The target is an AbrB family transcriptional regulator from Bacillota, possibly just one domain of it.

Target sequence: MKSQVKDGKYMSSVKVGPKGQIVIPKEVRDLFQIQPGDTLMLLADREKGIAIERYDVFEKIADAIFAGKAKELYPDMPEEDSKVFAESIRQTKK

Starting binder: SEEEEREIEKYTRKAEEALEKLKELLVEVEEKVKERGNKKEEEIVSSIKFAIDFFEEMFKEAKDKKDLKLLRAIVIIFDLFYLLLKMLE

Predicted starting complex, target first:
């Protein structure tokens, strides 16, 4: 009996390939409407593990930083520190 | 340096305050979004909650290492997540 989605939950093993790649199971791609070419955000924390989340939430933060919101909030702070983070978020969207 | 240490202390306090406000708002928004029953809003709030946890861990590391550049970025990130949550309130 296969483990299937139950109340929006899914469990499966995935194998890491020689170049560090994994395949998102088709069932998960269908459940979350993931298409080829989509960008996801991978977050890794030694205590909590690895999560793959929606990119659009992080994109909104990056967009606000590039639009100058950080300068509005903190006029005396160097903008470069937050812009480095915003750029790293955008670089994940290749 | 004396100025760098003052800046580290300043932004550590600002990040702590921003995180506290952010967590309080998260609890309120989670409840309101659940009451509305909008699945899209619930998914967005869940993603924001996970992101907050991730940046909280980064904040703990930045404090330990006295990483001023990271502390400055974290203050901005916490404030921007707060504004994002306010839009869902």
């Amino acid at each position: 009996m296969k483990s299937q989605v139950k109340d929006g939950k899914y469990m499966s093993s995935v194998k890491v390939g020689p170049k560090g790649q994994i395949v998102i199971p088709k069932e998960v791609r269908d459940l979350f409407q993931i298409q080829p070419g989509d960008t996801l955000m991978l977050l890794a924390d030694r205590e909590k593990g690895i999560a793959i989340e929606r990119y659009d939430v992080f994109e909104k933060i990056a967009d606000a930083i590039f639009a100058g919101k950080a300068k509005e909030l903190y006029p005396d702070m160097p903008e470069e520190d937050s812009k480095v983070f915003a750029e790293s978020i955008r670089q994940t969207k290749k | 340096s004396e100025e760098e240490e003052r800046e580290i202390e300043k932004y550590t306090r600002k990040a702590e305050e921003a995180l506290e406000k952010l967590k309080e708002l998260l609890v309120e928004v989670e409840e309101k979004v659940k009451e509305r029953g909008n699945k899209k809003e619930e998914e967005i709030v869940s993603s924001i909650k996970f992101a907050i946890d991730f940046f909280e861990e980064m904040f703990k590391e930045a404090k330990d290492k006295k990483d001023l550049k990271l502390l400055r970025a974290i203050v901005i990130i916490f404030d921007l997540f707060y504004l994002l949550l306010k839009m869902l309130e």

Every structure and outcome here comes from a computer prediction of the interface, not from measurement.

The first mutant changed the binder's Lys40 to Tyr, Lys69 to Asp and Ala73 to Ile. Lys40 had no consistent partner, Lys69 lay against target Asp81, and Ala73 grazed target Asp81, Ser82 and Phe85. It ranked lower than the starting binder, which remained the parent, and its position on the target was uncertain. Setting one acid beside another may have caused repulsion, or Ile may have been too bulky.

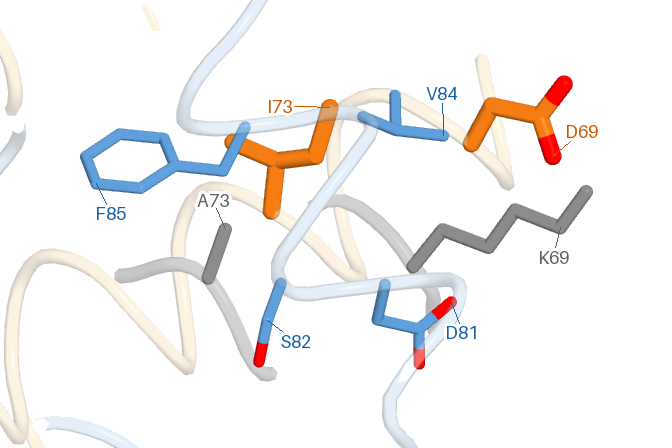
Binder Ala73 to Ile and Lys69 to Asp near target Asp81, Ser82 and Phe85, with old side chains gray, new ones orange and target residues blue. The close-ups each come from a single predicted structure, whose polar contacts are dashed; some don't hold up in repeat predictions, and the text doesn't count them.

Next came Glu43 to Ile in the binder's second helix and Asp79 to His in its third. Glu43 had formed a salt bridge with target Arg54, while Asp79 touched and hydrogen-bonded to target Tyr74. This mutant ranked higher and became the parent. Ile43 settled against target Phe32 and Gln33, and His79 kept the hydrogen bond while also reaching target Leu73. Binder Glu57 gained a salt bridge to target Lys48. Extra nonpolar contact plausibly outweighed the lost ion pair, though either change could have been responsible.

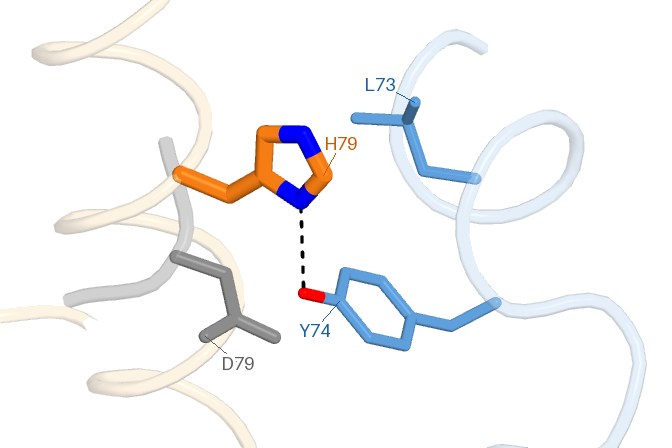
Binder Asp79 to His beside target Leu73 and Tyr74.

Binder Ile48 to Val was paired with Lys69 to Tyr. Ile48 had rested on target Val57, and Lys69 on target Asp81. The pair ranked far lower than the parent, with no reliable placement of the binder. Val may have left a small gap, and Tyr removed a positive charge next to an acid.

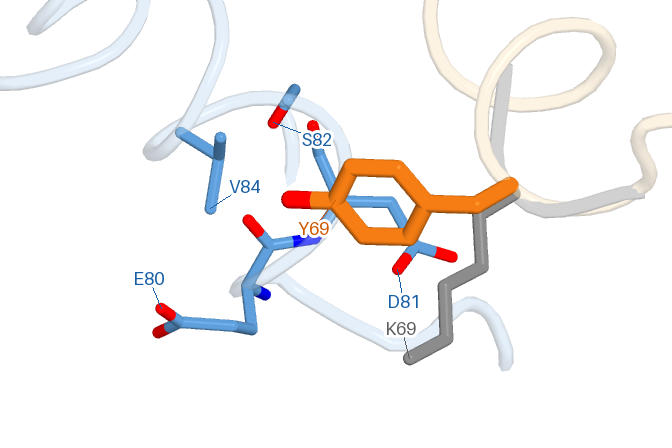
Binder Lys69 to Tyr near target Glu80, Asp81 and Ser82.

Another mutant took binder Phe55 to Leu and Arg72 to Thr. Phe55 had touched target Phe58 and Phe85, while Arg72 ran along target Met77 and Pro78 and made a salt bridge with Asp81. It ranked much lower, and the complex could not be modelled with confidence. Thr has neither the reach nor the charge of Arg, and Leu lacks a ring to set against the two phenylalanines, so both were plausible causes.

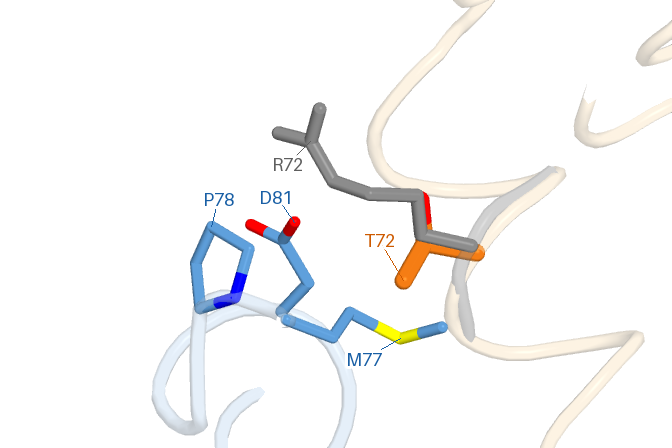
Binder Arg72 to Thr with target Met77, Pro78 and Asp81.

Three changes then fell in the binder's second helix: Lys39 to Gly, Phe50 to Leu and Phe55 to Pro. Lys39 had only brushed target Gln33, Phe50 covered the target's strand residues Leu43, Ala51 and Glu53, and Phe55 met target Phe58 and Phe85. The result ranked far below the parent and had no dependable binding geometry. Two interface rings were gone, and Pro and Gly both tend to destabilize helices.

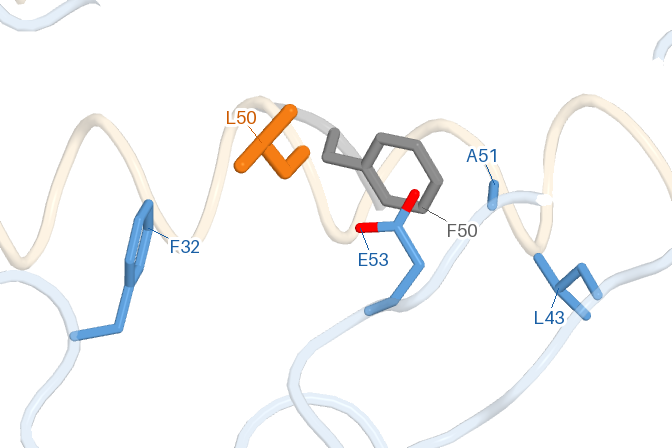
Binder Phe50 to Leu among target Phe32, Leu43, Ala51 and Glu53.

Binder Phe54 to Tyr and Phe81 to Tyr each added a hydroxyl. Phe54 had lain on target Leu43, and Phe81 on target Val57 and Ile61. Ranking higher, this mutant took over as the parent. Tyr54 stayed on Leu43, while Tyr81 still touched Ile61 and hydrogen-bonded to the backbone of Val57. Binder Ser47 also came against Val57. Keeping both rings while adding a hydrogen bond probably helped, although neither change was tested alone.

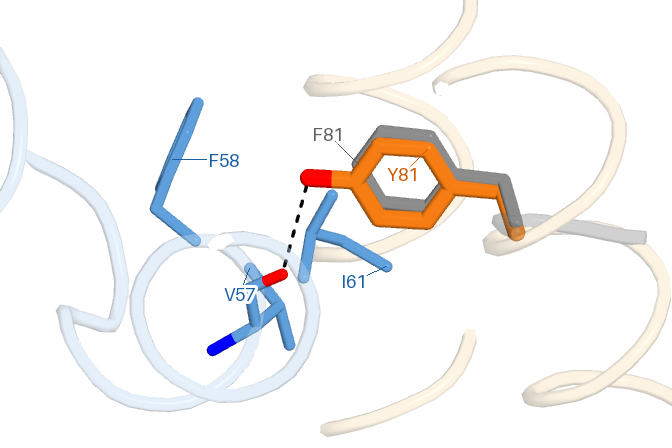
Binder Phe81 to Tyr beside target Val57, Phe58 and Ile61.

Binder Ile43 to Val and Ile77 to Val each removed one carbon. Ile43 had contacted target Phe32 and Gln33, and Ile77 target Phe85. The mutant ranked about level with the parent, which was kept. Val43 held on to Phe32 and traded Gln33 for target Arg54, and Val77 still reached Phe85. A smaller branched hydrophobe apparently did much the same job at both sites.

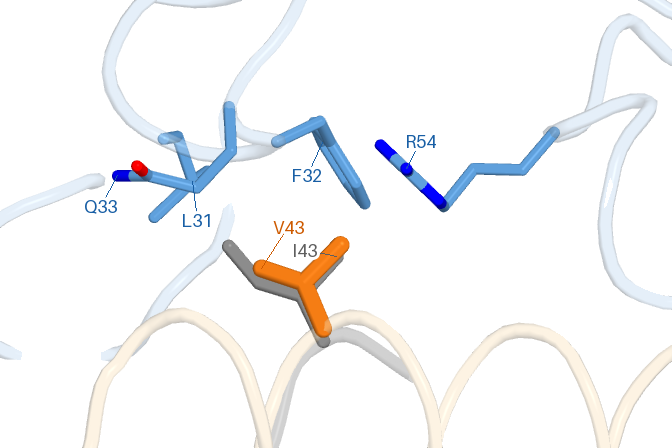
Binder Ile43 to Val near target Phe32, Gln33 and Arg54.

The next changes were Tyr11 to Val, in the binder's first helix, and Leu80 to Phe. Tyr11 had reached target Met77, while Leu80 nestled among target Ile61, Ala64, Ile65 and Lys69. Together they ranked far lower and left the binder's placement unresolved. Val was probably too short to reach Met77, and a rigid ring may not have fitted the space around Leu80.

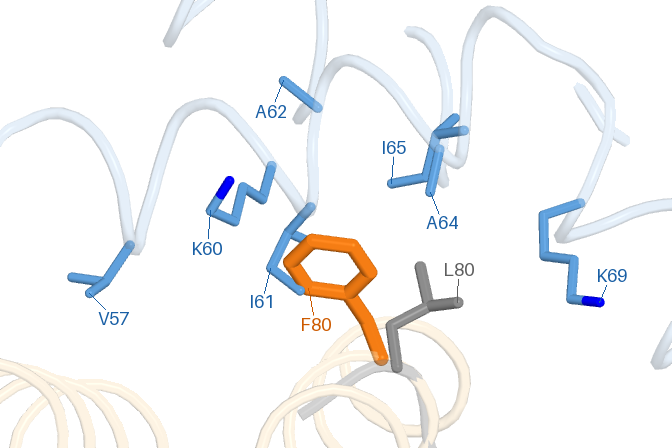
Binder Leu80 to Phe among target Ile61, Ala64, Ile65 and Lys69.

Binder Ile44 to Met, Glu57 to Arg and Ile76 to Val were tried together. Ile44 had skimmed target Arg54 and Val57, Glu57 lay against target Lys48, and Ile76 touched target Ile65, Ala70, Tyr74, Met77 and Ser82. This mutant ranked much lower, without a trustworthy model of the complex. Placing a positive Arg beside Lys48 was the likeliest problem, though the other changes could not be excluded.

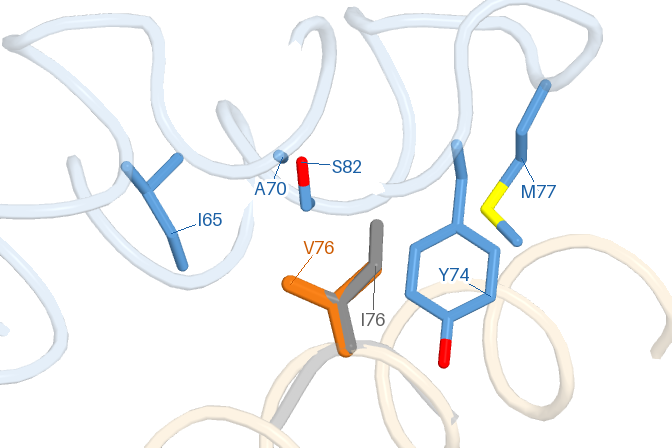
Binder Ile76 to Val with target Ile65, Ala70, Tyr74, Met77 and Ser82.

Two conservative changes followed, binder Phe50 to Tyr and Lys69 to Arg. Phe50 had sat on target Leu43, Ala51 and Glu53, and Lys69 beside target Asp81. The mutant ranked far below the parent, and no convincing arrangement emerged. The hydroxyl may have been awkward to bury against the target's strands. Arg preserved the charge at position 69, so any harm there would more likely have come from its shape.

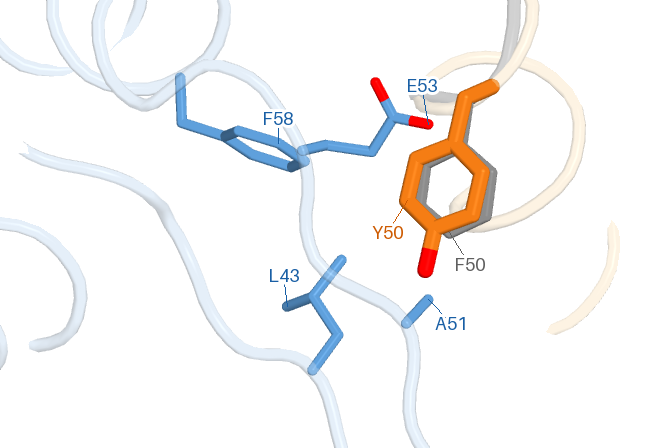
Binder Phe50 to Tyr over target Leu43, Ala51, Glu53 and Phe58.

Binder Ile44 to Tyr came with Lys86 to Glu. Ile44 had made only glancing contact with target Arg54 and Val57, and Lys86 had no regular partner. This one ranked higher and became the new parent. Tyr44 lay against target Val57 and Lys60, and binder Phe50 picked up target Phe58, while Glu86 remained out of steady contact. The larger ring probably filled unused space, though an indirect effect of the charge reversal was possible.

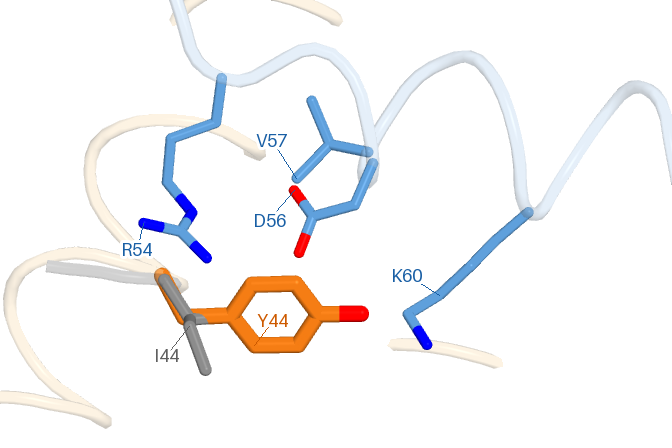
Binder Ile44 to Tyr near target Arg54, Asp56, Val57 and Lys60.

In the following mutant, binder Phe55 to Met accompanied Arg72 to Leu. Phe55 had spanned target Phe58 and Phe85, and Arg72 had touched target Met77 and Pro78 and paired with Asp81. It ranked far lower. Met55 retained only Phe85, and Leu72 only Met77. Losing both the salt bridge and the aromatic packing probably explained the drop.

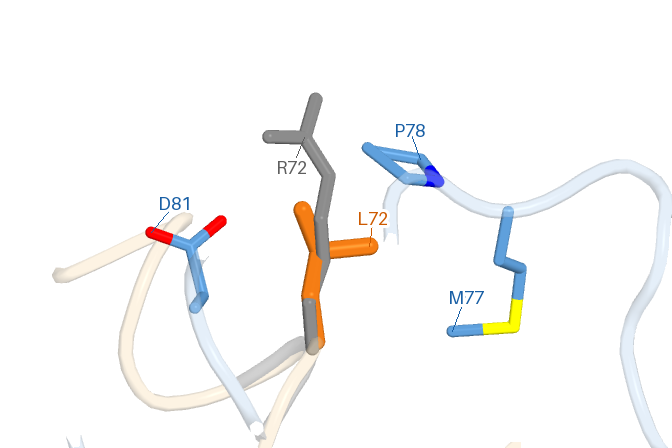
Binder Arg72 to Leu beside target Met77, Pro78 and Asp81.

Binder Ile43 to Tyr, Tyr44 to Leu and Ala51 to Ile were then combined. Ile43 had touched target Phe32 and Gln33, Tyr44 target Val57 and Lys60, and Ala51 target Phe58. The combination ranked much lower than the parent. Tyr43 met target Leu31, Phe32 and Arg54, and Ile51 met Val57 and Phe58, but Leu44 hardly reached the target. Binder Ser47 and Ile48 both lost Val57, suggesting that the added bulk had pushed this part of the helix away.

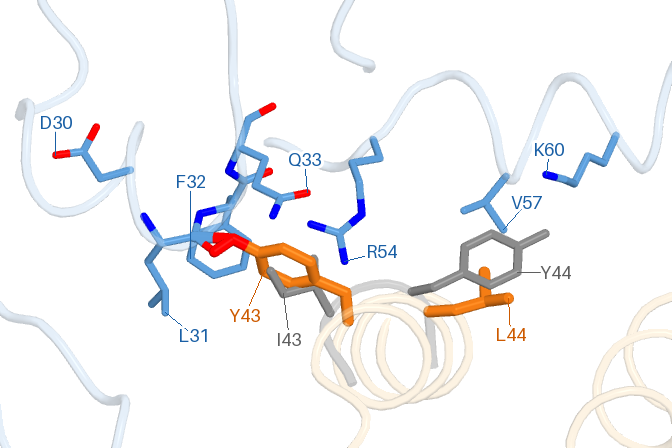
Binder Ile43 to Tyr and Tyr44 to Leu near target Leu31, Phe32, Arg54, Val57 and Lys60.

The next set was binder Ile43 to Thr, Lys69 to Asn and Tyr81 to His. Ile43 had leaned on target Phe32 and Gln33, and Lys69 on target Asp81, while Tyr81 touched target Ile61 and bonded to the Val57 backbone. Its ranking was far lower and its binding position unclear. Two hydrophobic contacts had been made more polar and a charge removed, any of which may have hurt.

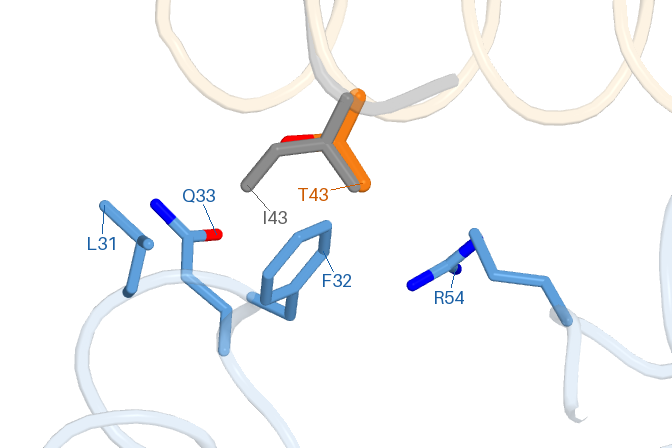
Binder Ile43 to Thr near target Leu31, Phe32, Gln33 and Arg54.

Binder Ile48 to Phe, Phe50 to Tyr and Glu57 to Asp made up another mutant. Ile48 had touched target Val57, Phe50 target Leu43, Ala51, Glu53 and Phe58, and Glu57 had formed a salt bridge with target Lys48. It ranked lower. Phe48 stayed on Val57 and Asp57 kept the bridge, but Tyr50 lost Phe58. Binder Tyr44 shifted from target Lys60 to a hydrogen bond with Asp56. The larger rings may have nudged the helix into a poorer fit.

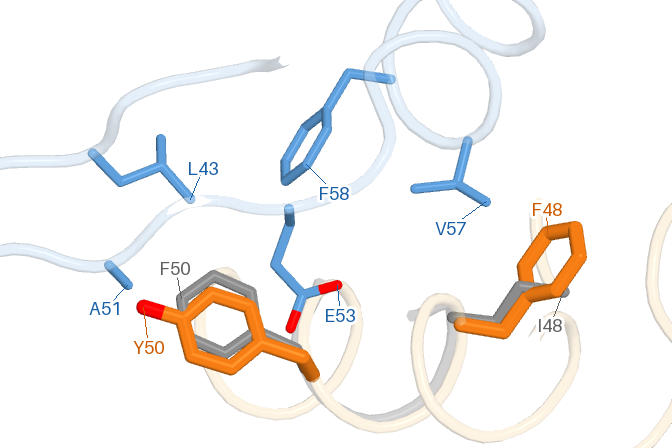
Binder Phe50 to Tyr and Ile48 to Phe with target Leu43, Ala51, Glu53, Val57 and Phe58.

Next were binder Ile43 to Arg, Phe55 to Met and Tyr81 to Glu. Ile43 had rested on target Phe32 and Gln33, Phe55 on target Phe58 and Phe85, and Tyr81 on target Ile61, with a hydrogen bond to the Val57 backbone. The mutant ranked far lower. Met55 kept both partners, but Arg43 sat close to the like charge of target Arg54, and Glu81 lay on Ile61 without the hydrogen bond. Binder Ser47 also lost its hydrogen bond to target Glu53. The two poorly placed charges were the likely cause.

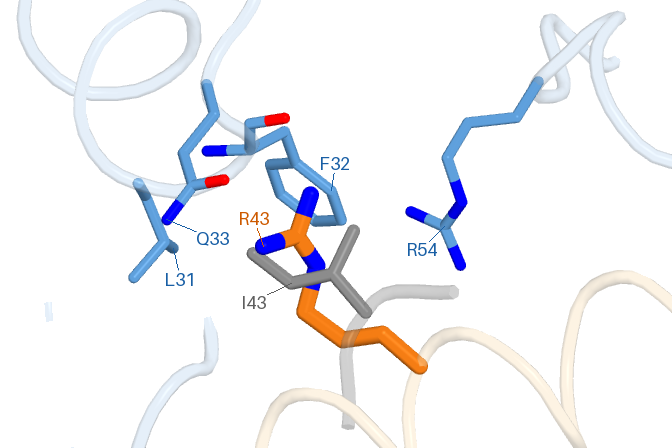
Binder Ile43 to Arg beside target Phe32, Gln33 and Arg54.

Binder Phe55 to Met was also tried with Ile77 to Tyr. Both old residues had touched target Phe85, and Phe55 had touched target Phe58 too. This pair ranked far below the parent. Tyr77 reached target Ile61, Ile65 and Phe85 and hydrogen-bonded to the backbone of Ser82 and Ala86, while Met55 lost Phe58 and binder Leu80 lost target Ala64. The new contacts alone did not explain the drop. Tyr77 may have crowded its neighbors, or the Phe55 ring may have mattered more.

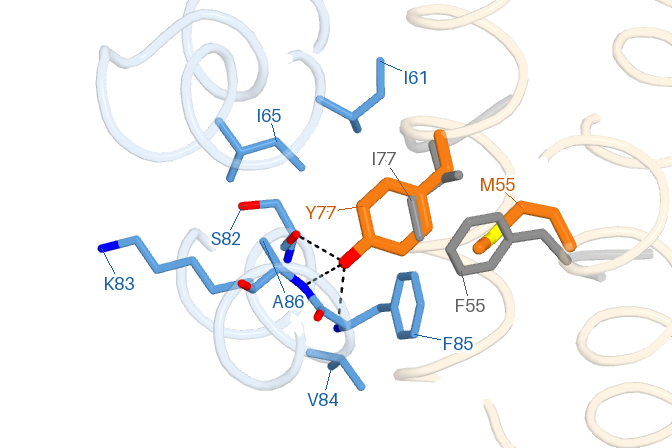
Binder Ile77 to Tyr and Phe55 to Met near target Ile61, Ile65, Ser82, Phe85 and Ala86.

Binder Asp53 to Asn was combined with Ile76 to Val and Leu84 to Met. Asp53 had no lasting contact, Ile76 touched target Ala70, Tyr74, Met77 and Ser82, and Leu84 touched target Lys60. The mutant ranked higher and replaced the parent. Val76 kept those partners and added target Ile65, Met84 reached target Ile61 as well as Lys60, and Asn53 still had no partner. Binder Tyr44 now hydrogen-bonded to Lys60, and binder Met58 met target Phe85. The third helix may have seated more snugly. Val76 was evidently tolerated, so its earlier poor showing probably came from the accompanying changes.

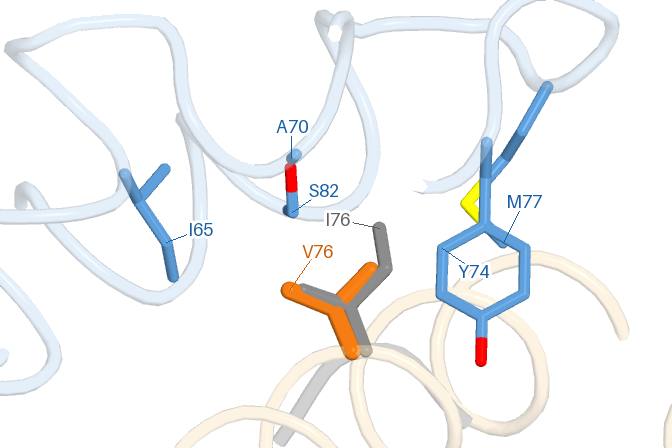
Binder Ile76 to Val among target Ile65, Ala70, Tyr74, Met77 and Ser82.

That mutant was the best overall, ranking far higher than the starting binder with a confidently predicted interface. It carried Ile43, Tyr44, Asn53, Tyr54, Val76, His79, Tyr81, Met84 and Glu86.

Final binder: SEEEEREIEKYTRKAEEALEKLKELLVEVEEKVKERGNKKEEIYVSSIKFAINYFEEMFKEAKDKKDLKLLRAIVVIFHLYYLMLEMLE

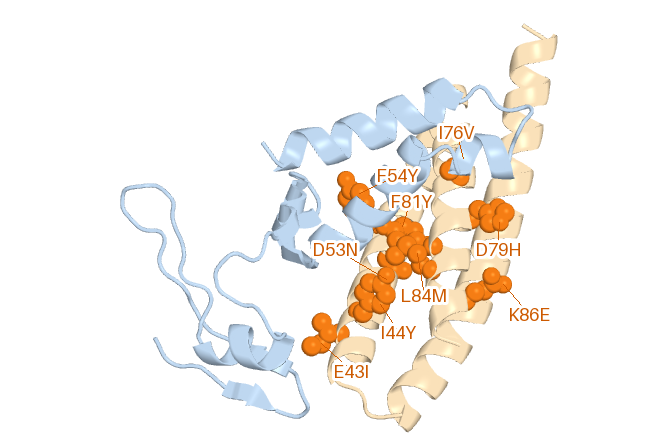
The final complex, with the target pale blue, the binder pale orange and side chains that differ from the start as orange spheres.

Because changes always came in groups, the preferences at single positions are inferences. The predictions favor a mostly hydrophobic face on the binder's second and third helices. On the second, they favor Ile or Val at 43 against target Phe32, Tyr44 by target Val57 and Lys60, Phe50 and Tyr54 over target Leu43, a small Ala51 on target Phe58, and Phe55 against target Phe58 and Phe85. On the third, they favor aliphatic residues at 76, 77, 80 and 84 against the target's helices, with His79 hydrogen-bonding to target Tyr74 and Tyr81 to the target's Val57 backbone.

The favored charges complement the target: binder Glu57 by target Lys48, and binder Lys69 and Arg72 by target Asp81. Every mutant that replaced binder Phe50, Phe55, Lys69 or Arg72 ranked lower. The predictions also argue against like charges facing each other, helix-breaking residues, and extra bulk at binder positions 51, 77 and 80, even when it adds contacts.